Scientist: The target is PTS sugar transporter subunit IIB from an unclassified Spiroplasma: MERKILLACSAGMSTSMVVNKMEKLAQQRNEKCEILALPASDAMDRLNEGWEIILLGPQVRFLETQFKQAAQKQGLDLPIAIIPFQDYAVADADKIFKLVEKTLVNFKK

The starting design is an antibody Fv: VH: QVQLVESGGGVVQPGGSLRLSCAASGFTFSTSDMHWVRQVPGKGLEWVAIITGEEDDTYYADSVQGRFTISRDNSKKTLFLRMNSLRAEDTAVYYCAKELKSWPALGYWGQGTLVTVSS VL: DIQMTQSPSTLSASVGDRVTITCRASQGVSNFLAWYQQKPGKAPKLLIYKASTLQSGVPSRFSGSGSGTEFTLTITSLQPEDFATYYCQQLLFRFTFGQGTKVEIK

This is the structural model for those sequences.
Amino acid sequence: MERKILLACSAGMSTSMVVNKMEKLAQQRNEKCEILALPASDAMDRLNEGWEIILLGPQVRFLETQFKQAAQKQGLDLPIAIIPFQDYAVADADKIFKLVEKTLVNFKK
Amino acid sequence: QVQLVESGGGVVQPGGSLRLSCAASGFTFSTSDMHWVRQVPGKGLEWVAIITGEEDDTYYADSVQGRFTISRDNSKKTLFLRMNSLRAEDTAVYYCAKELKSWPALGYWGQGTLVTVSS
Amino acid sequence: DIQMTQSPSTLSASVGDRVTITCRASQGVSNFLAWYQQKPGKAPKLLIYKASTLQSGVPSRFSGSGSGTEFTLTITSLQPEDFATYYCQQLLFRFTFGQGTKVEIK
């Protein structure tokens, strides 16, 4: 399974931990995963780079509509999901990947 | 005119339970992120819990995790806090608060309801 | 949790004074910081969000500055109605408040 994920965040240590744990879990599962974490404003400027899904950290959850609108303006069919507070706080990579899969399945319909 | 009115406070013994309510009006309740904040009389503010709109995602302060449950009923425009296993240190005025539409700051507050935990 | 430390804890001032309150975060919170005013027996009132944006209806004598770990609330000409307790709150993680700063009449 190959995933290309953009994580929009407020930045800081928690974001680095999330990315590190997701990459480590993907490696343990022998799955290819490209994850880039950016501050939300930077992420907004880089939507058209072939991302499969955008994840929003819970601190920037209020930007979901803006991300959807920006993707639509560029003609991008781009799934967007907000990581739950607890999953982000403890960097629960398994639950975050389950959120990714759930979101991708729902988006295709 | 955002209005938040807390109720359900009272006196309860240690180990007891209580459910607080917050009646909301003047805004779209179902999409609003809502908080509980408490204050021991004469002391500072302590954040307790959040419930998001849309997804009903919840998060708690460490001091109440596992004992308190935040919930909402969108059809009744009501926020709840169910408090179990109450302790003396839970004695406080409990405020219901609403985030601003576009930023997670608490723009609107109720007047609070007092919970007293004593034997 | 992100610890928020305000200073001073208590401040005595006269009407017309310039008042400065600081709030220090134990780790960076970017601009996810708010300031609240609370008078005895009343609910808190939002003054400033995004570290420096005035909430609607808040007088222009209030201003906020800072980012990251150090933040300042300034009242440029203290009025009688400004004697109150002020709280900072970080909005990044578990929404913790500072311990408060009481501004008292001299």
């Amino acid at each position: 399974m190959e995933r290309k994920i953009l994580l929009a965040c407020s930045a800081g240590m928690s974001t680095s931990m999330v990315v590190n744990k997701m990459e480590k879990l993907a490696q343990q599962r022998n799955e290819k995963c490209e994850i880039l974490a950016l501050p939300a404003s930077d992420a907004m400027d880089r939507l058209n780079e072939g991302w499969e899904i955008i994840l929003l950290g819970p601190q920037v959850r209020f930007l979901e509509t803006q991300f959807k609108q920006a993707a639509q303006k560029q003609g991008l069919d781009l799934p967007i999901a907000i990581i739950p507070f607890q999953d982000y706080a403890v960097a629960d990579a398994d639950k975050i990947f389950k959120l990714v899969e759930k979101t991708l399945v729902n988006f295709k319909k | 005119q955002v209005q938040l009115v807390e109720s359900g406070g009272g006196v309860v013994q240690p180990g007891g339970s209580l459910r607080l309510s917050c009646a909301a009006s003047g805004f779209t309740f179902s999409t609003s992120d809502m908080h509980w904040v408490r204050q021991v009389p004469g002391k500072g503010l302590e954040w307790v819990a959040i419930i998001t709109g849309e997804e009903d995602d919840t998060y708690y302060a460490d001091s109440v995790q596992g004992r308190f449950t935040i919930s909402r009923d969108n059809s009744k425009k009501t926020l709840f806090l169910r408090m179990n296993s109450l302790r003396a240190e839970d004695t406080a005025v409990y405020y219901c608060a609403k985030e601003l539409k576009s930023w997670p700051a608490l723009g609107y507050w109720g007047q609070g309801t007092l919970v007293t935990v004593s034997s | 949790d992100i610890q928020m430390t305000q200073s001073p804890s208590t401040l005595s001032a006269s009407v017309g004074d310039r008042v400065t309150i600081t709030c220090r975060a134990s780790q960076g919170v970017s601009n996810f910081l708010a300031w609240y005013q609370q008078k005895p027996g009343k609910a808190p009132k939002l003054l400033i969000y995004k570290a420096s944006t005035l909430q609607s209806g808040v007088p222009s004598r209030f201003s906020g500055s800072g980012s990251g770990t150090e933040f300042t609330l300034t009242i440029t000409s203290l009025q009688p109605e400004d004697f109150a307790t002020y709280y900072c709150q970080q909005l990044l993680f578990r929404f913790t408040f500072g311990q408060g700063t009481k501004v008292e009449i001299k």

How does it sit?

Colleague: Every structure and outcome here is a computed prediction, with no binding measurements behind it. Numbering runs sequentially along each chain. Heavy-chain Asp33 and Glu99 form salt bridges with target Arg61, while heavy-chain Trp103 and Pro104 lie against target Phe62. Target Phe85 is surrounded by heavy-chain Ile50, Asp57 and Tyr59 and light-chain Phe95. Light-chain Phe32, Leu92 and Phe93 reach target Ser10, Gln59 and Ala89, respectively. Each trial is compared with the reference, the best design so far.

Scientist: What happens on changing heavy-chain isoleucine 50 to glutamate?

Colleague: Predicted binding is reduced. In CDR-H2, Ile50 packs against target Phe85, and the variant has no reliable placement. A carboxylate probably pays too much to shed water beside that ring.

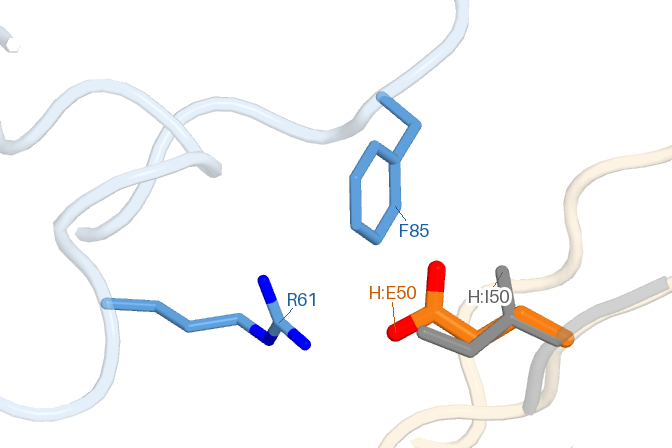
Heavy-chain isoleucine 50 to glutamate, overlaid on the reference pose, with the old side chain gray, the new one orange, and target Arg61 and Phe85 blue. Each close-up shows one of several predicted models, with close polar atoms joined by dashes; the description keeps to bonds found in a majority of the models.

Scientist: And heavy-chain isoleucine 50 to valine and serine 102 to phenylalanine, with light-chain phenylalanine 93 to methionine?

Colleague: The modelled interface deteriorates. The original residues meet target Phe85, Phe62 (faintly) and Ala89, respectively. The variant's position is uncertain, and no single mutation can be blamed.

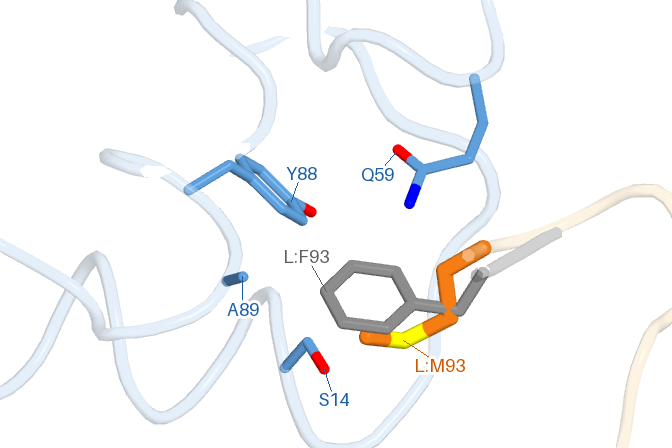
Light-chain phenylalanine 93 to methionine, overlaid near target Gln59, Tyr88 and Ala89.

Scientist: What about heavy-chain glutamate 55 to tyrosine?

Colleague: That is predicted to impair binding. This CDR-H2 glutamate has no persistent target contact, so the contacts don't explain why the docking becomes unreliable.

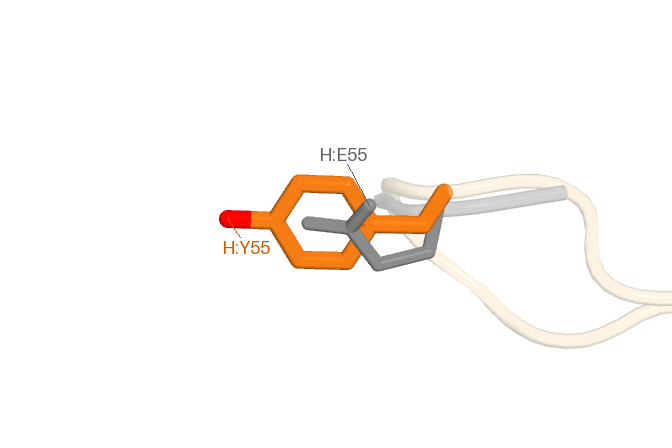
Heavy-chain glutamate 55 to tyrosine, overlaid with no target residue close enough to draw.

Scientist: Heavy-chain proline 104 to serine?

Colleague: Predicted binding is reduced. Pro104 rests on target Phe62, and with serine no clear pose emerges. Proline offers a nonpolar ring and may also brace CDR-H3, whereas serine is polar and flexible.

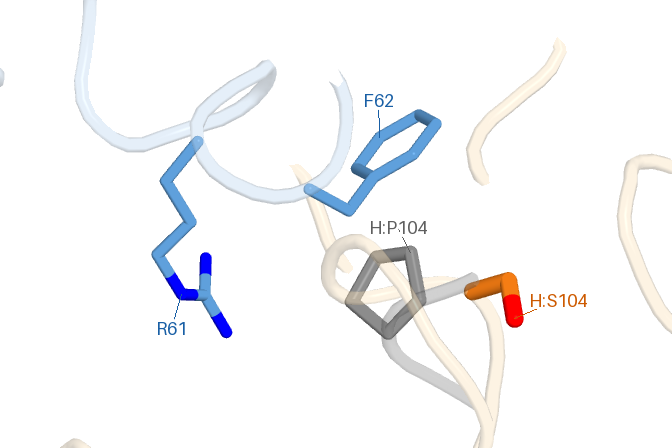
Heavy-chain proline 104 to serine, overlaid beside target Arg61 and Phe62.

Scientist: Suppose we change heavy-chain serine 102 to aspartate, light-chain phenylalanine 32 to tyrosine and light-chain phenylalanine 93 to leucine.

Colleague: The modelled interface improves greatly, and this becomes the reference. In CDR-L1, Tyr32 keeps target Ser10 but trades Phe62 for Gln59, hydrogen bonding to its backbone. Position 93 shifts from target Ala89 to Met13, while Asp102 only grazes Phe62, as serine does. Tyrosine's added hydroxyl is a plausible contributor, but the three mutations share the credit.

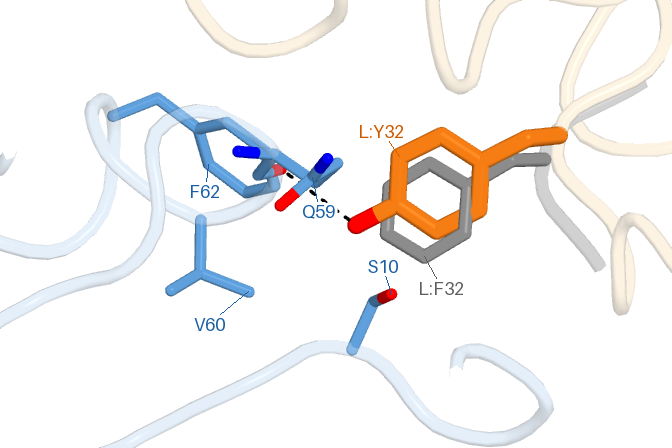
Light-chain phenylalanine 32 to tyrosine, with target Ser10, Gln59, Val60 and Phe62.

Scientist: How about heavy-chain threonine 52 to glutamine, aspartate 57 to phenylalanine and tyrosine 59 to serine?

Colleague: Predicted binding is sharply reduced. In the reference, Thr52 skims target Arg61 and Phe85, Asp57 touches Pro84 and hydrogen bonds to the Phe85 backbone, and Tyr59 covers Phe85, Gln86 and Ala89. The variant has no dependable pose. Losing a hydrogen-bonding group and a broad ring could both matter, but their effects can't be separated.

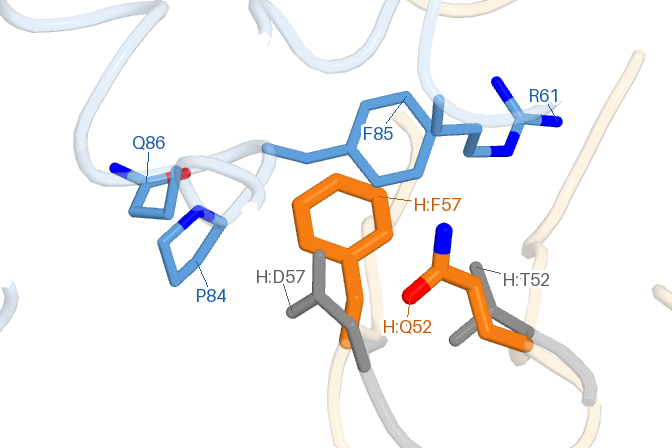
Heavy-chain aspartate 57 to phenylalanine and threonine 52 to glutamine, overlaid near target Arg61, Pro84, Phe85 and Gln86.

Scientist: And heavy-chain aspartate 33 to lysine?

Colleague: It is predicted to impair binding severely. Asp33, in CDR-H1, pairs with target Arg61, and the variant can't be placed with confidence. Lysine presumably turns that attraction into repulsion.

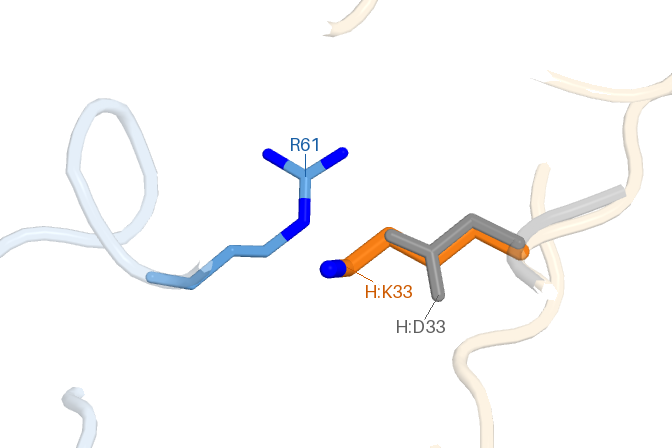
Heavy-chain aspartate 33 to lysine, overlaid beside target Arg61.

Scientist: What does changing heavy-chain tryptophan 103 to methionine do?

Colleague: The modelled interface deteriorates badly. Tryptophan lies against target Phe62, while methionine keeps no stable contact. Losing that packing may be costly in this reference.

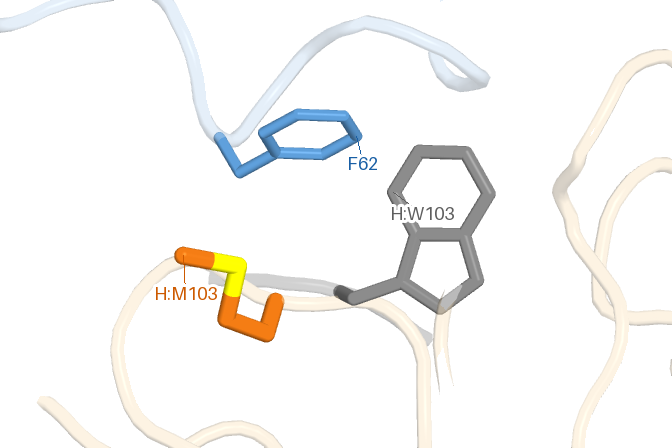
Heavy-chain tryptophan 103 to methionine, with target Phe62.

Scientist: Light-chain leucine 92 to tryptophan?

Colleague: Predicted binding is improved, making this the reference. Leucine, in CDR-L3, touches target Met13 and Gln59. Tryptophan reaches Ser10, Ala11 and Gln59, and the residue's backbone hydrogen bonds to Gln59. The broad indole probably covers these target loops more fully and may help position that backbone.

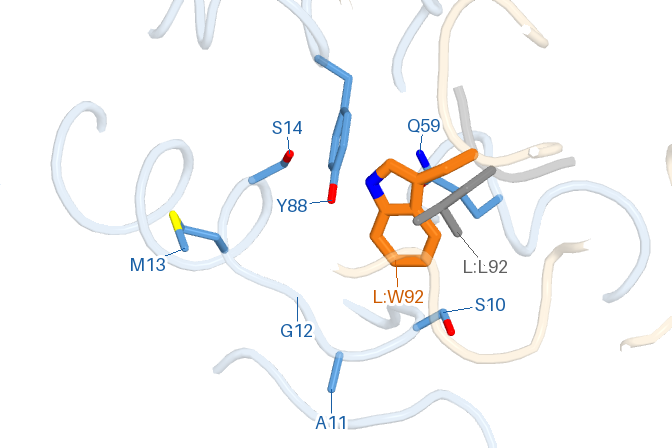
Light-chain leucine 92 to tryptophan, with target residues including Ser10, Ala11, Met13 and Gln59.

Scientist: And its neighbour, light-chain leucine 93 to arginine?

Colleague: Predicted binding is heavily reduced. Leu93 now sits against target Tyr88 and Ala89, and with arginine the pose is uncertain. This largely nonpolar helical patch seems a poor home for a long, charged side chain.

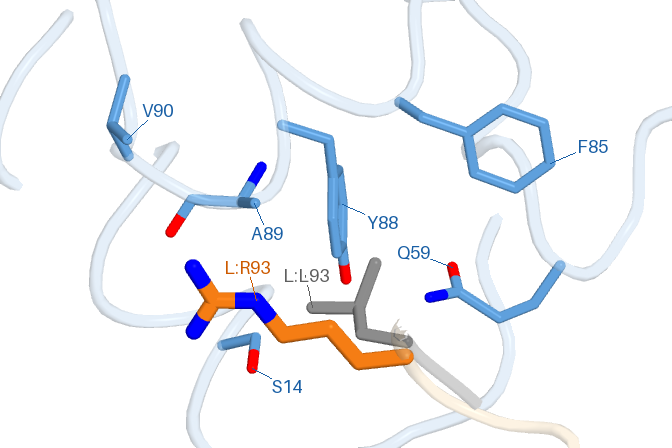
Light-chain leucine 93 to arginine, overlaid near target residues including Phe85, Tyr88 and Ala89.

Scientist: What about heavy-chain tryptophan 103 to valine?

Colleague: Predicted binding is essentially unchanged, so the reference stays. Both side chains only brush target Phe62, and a like-charge approach between heavy-chain Glu54 and target Glu64 disappears. Tryptophan contributes less packing here than in the methionine trial, so its importance may depend on the surrounding design.

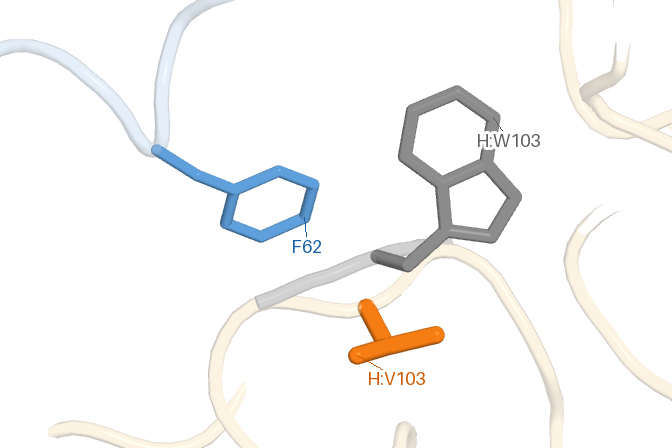
Heavy-chain tryptophan 103 to valine, with target Phe62.

Scientist: Heavy-chain aspartate 102 to isoleucine?

Colleague: The modelled interface holds about level, and aspartate stays. Either residue just skims target Phe62. Elsewhere, heavy-chain Thr52, Trp103 and Pro104 gain packing on target Phe85, Phe62 and Arg61, respectively, while heavy-chain Tyr59 loses Ala89. The charge at 102 appears dispensable.

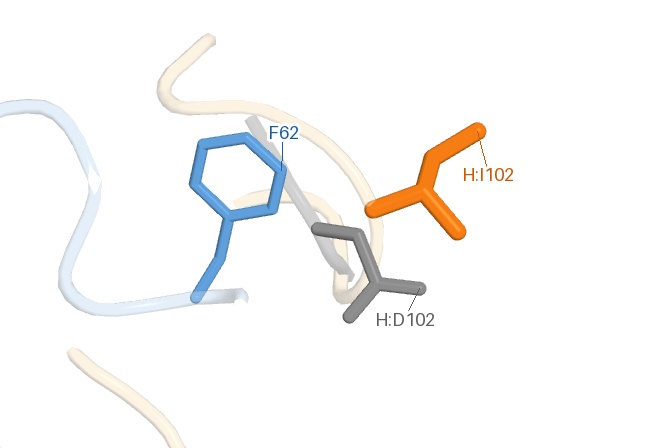
Heavy-chain aspartate 102 to isoleucine, with target Phe62.

Scientist: How does heavy-chain aspartate 57 to leucine fare?

Colleague: It is predicted to impair binding greatly, leaving no trustworthy pose. Aspartate packs on target Pro84 and hydrogen bonds to the Phe85 backbone. Leucine is similar in size but has no side-chain oxygen, which suggests that the polar contact matters.

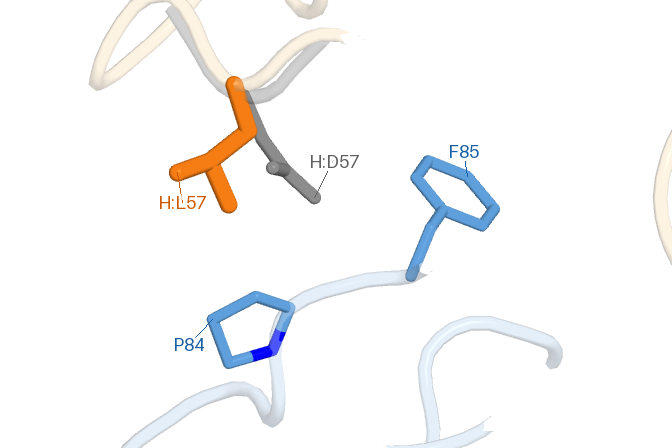
Heavy-chain aspartate 57 to leucine, overlaid beside target Pro84 and Phe85.

Scientist: And light-chain tyrosine 32 to histidine?

Colleague: Predicted binding is about the same, and tyrosine is retained. Histidine packs on target Ser10 and Gln59, with a hydrogen bond to Ser10 replacing the one to the Gln59 backbone. Heavy-chain Thr52 and Trp103 gain contact with target Phe85 and Phe62, while heavy-chain Tyr59 loses Ala89. Either polar ring seems able to find a partner here.

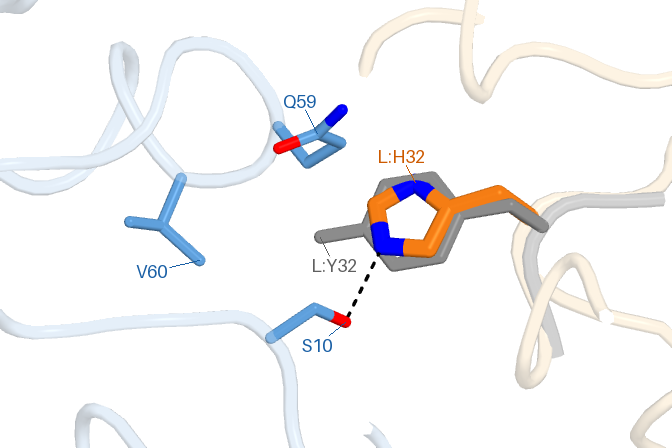
Light-chain tyrosine 32 to histidine, with target Ser10, Gln59 and Val60.

Scientist: What about light-chain arginine 94 to aspartate?

Colleague: The modelled interface improves, and the mutation joins the reference. Arginine makes only glancing contact with target Gln86, and aspartate has no lasting contact at all. The contacts don't explain the gain, though overall charge or the shape of CDR-L3 could be involved.

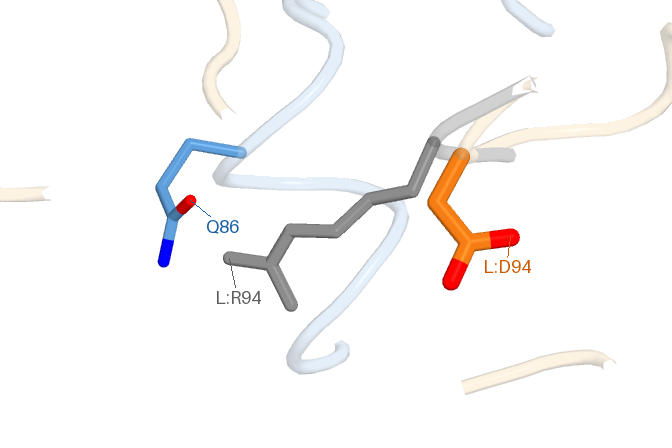
Light-chain arginine 94 to aspartate, with target Gln86.

Scientist: Heavy-chain aspartate 57 to serine?

Colleague: Predicted binding is markedly reduced. Serine hardly reaches target Pro84 and Phe85, and the backbone hydrogen bond is gone, although light-chain Trp92 gains contact with target Ala11. Taken with leucine, this suggests the site needs both aspartate's reach and its ability to accept a hydrogen bond.

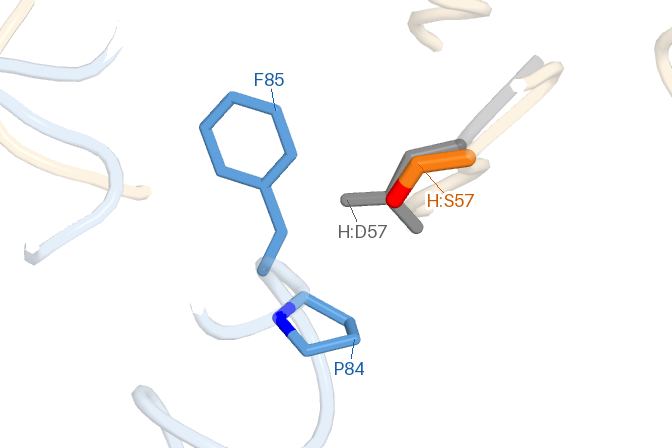
Heavy-chain aspartate 57 to serine, with target Pro84 and Phe85.

Scientist: And heavy-chain aspartate 33 to asparagine, with light-chain serine 30 to valine and tyrosine 32 to arginine?

Colleague: The modelled interface deteriorates steeply, with no convincing placement. In the reference, Asp33 pairs with target Arg61, Ser30 grazes Ser10 and Ala11, and Tyr32 packs on Ser10 and Gln59 and bonds to the latter's backbone. Removing the acid could hurt, consistent with the lysine trial, but so could losing the ring.

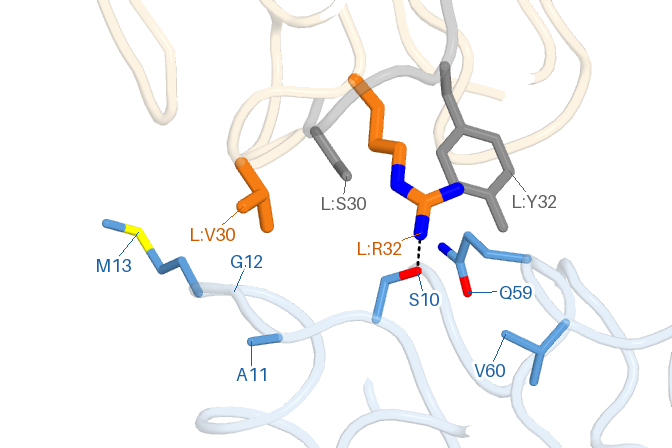
Light-chain tyrosine 32 to arginine and serine 30 to valine, overlaid near target residues including Ser10, Ala11 and Gln59.

Scientist: Which design comes out best overall?

Colleague: The one carrying heavy-chain Asp102 and light-chain Tyr32, Trp92, Leu93 and Asp94: VH: QVQLVESGGGVVQPGGSLRLSCAASGFTFSTSDMHWVRQVPGKGLEWVAIITGEEDDTYYADSVQGRFTISRDNSKKTLFLRMNSLRAEDTAVYYCAKELKDWPALGYWGQGTLVTVSS VL: DIQMTQSPSTLSASVGDRVTITCRASQGVSNYLAWYQQKPGKAPKLLIYKASTLQSGVPSRFSGSGSGTEFTLTITSLQPEDFATYYCQQLWLDFTFGQGTKVEIK

Its predicted binding is greatly improved over the start, and its interface is modelled with confidence.

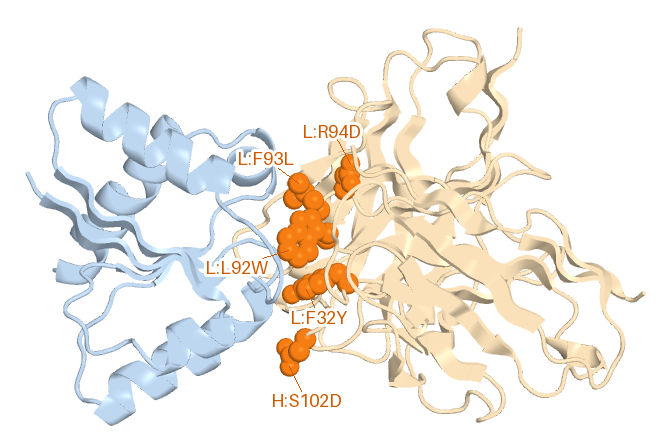
The final complex, with the target pale blue, the binder pale orange and side chains that differ from the start as orange spheres.

Scientist: So what does this target want from a binder?

Colleague: The predictions favor acids facing target Arg61, at heavy-chain 33 and 99, though 99 is untested. Around target Phe85 they favor nonpolar and aromatic packing from heavy-chain Ile50 and Tyr59 and light-chain Phe95, also untested, with heavy-chain Asp57 bonding to the backbone. Target Phe62 suits heavy-chain Pro104, while heavy-chain 102 is more permissive and 103 seems to depend on context.

Near target Ser10 and Gln59, they favor a polar ring at light-chain 32 and tryptophan at 92. Light-chain 93 suits a nonpolar residue against target Ala89, and aspartate is preferred to arginine at 94 for unclear reasons. They argue against a positive charge at heavy-chain 33 or light-chain 93, an acid at heavy-chain 50, and giving up heavy-chain Asp57 or Pro104.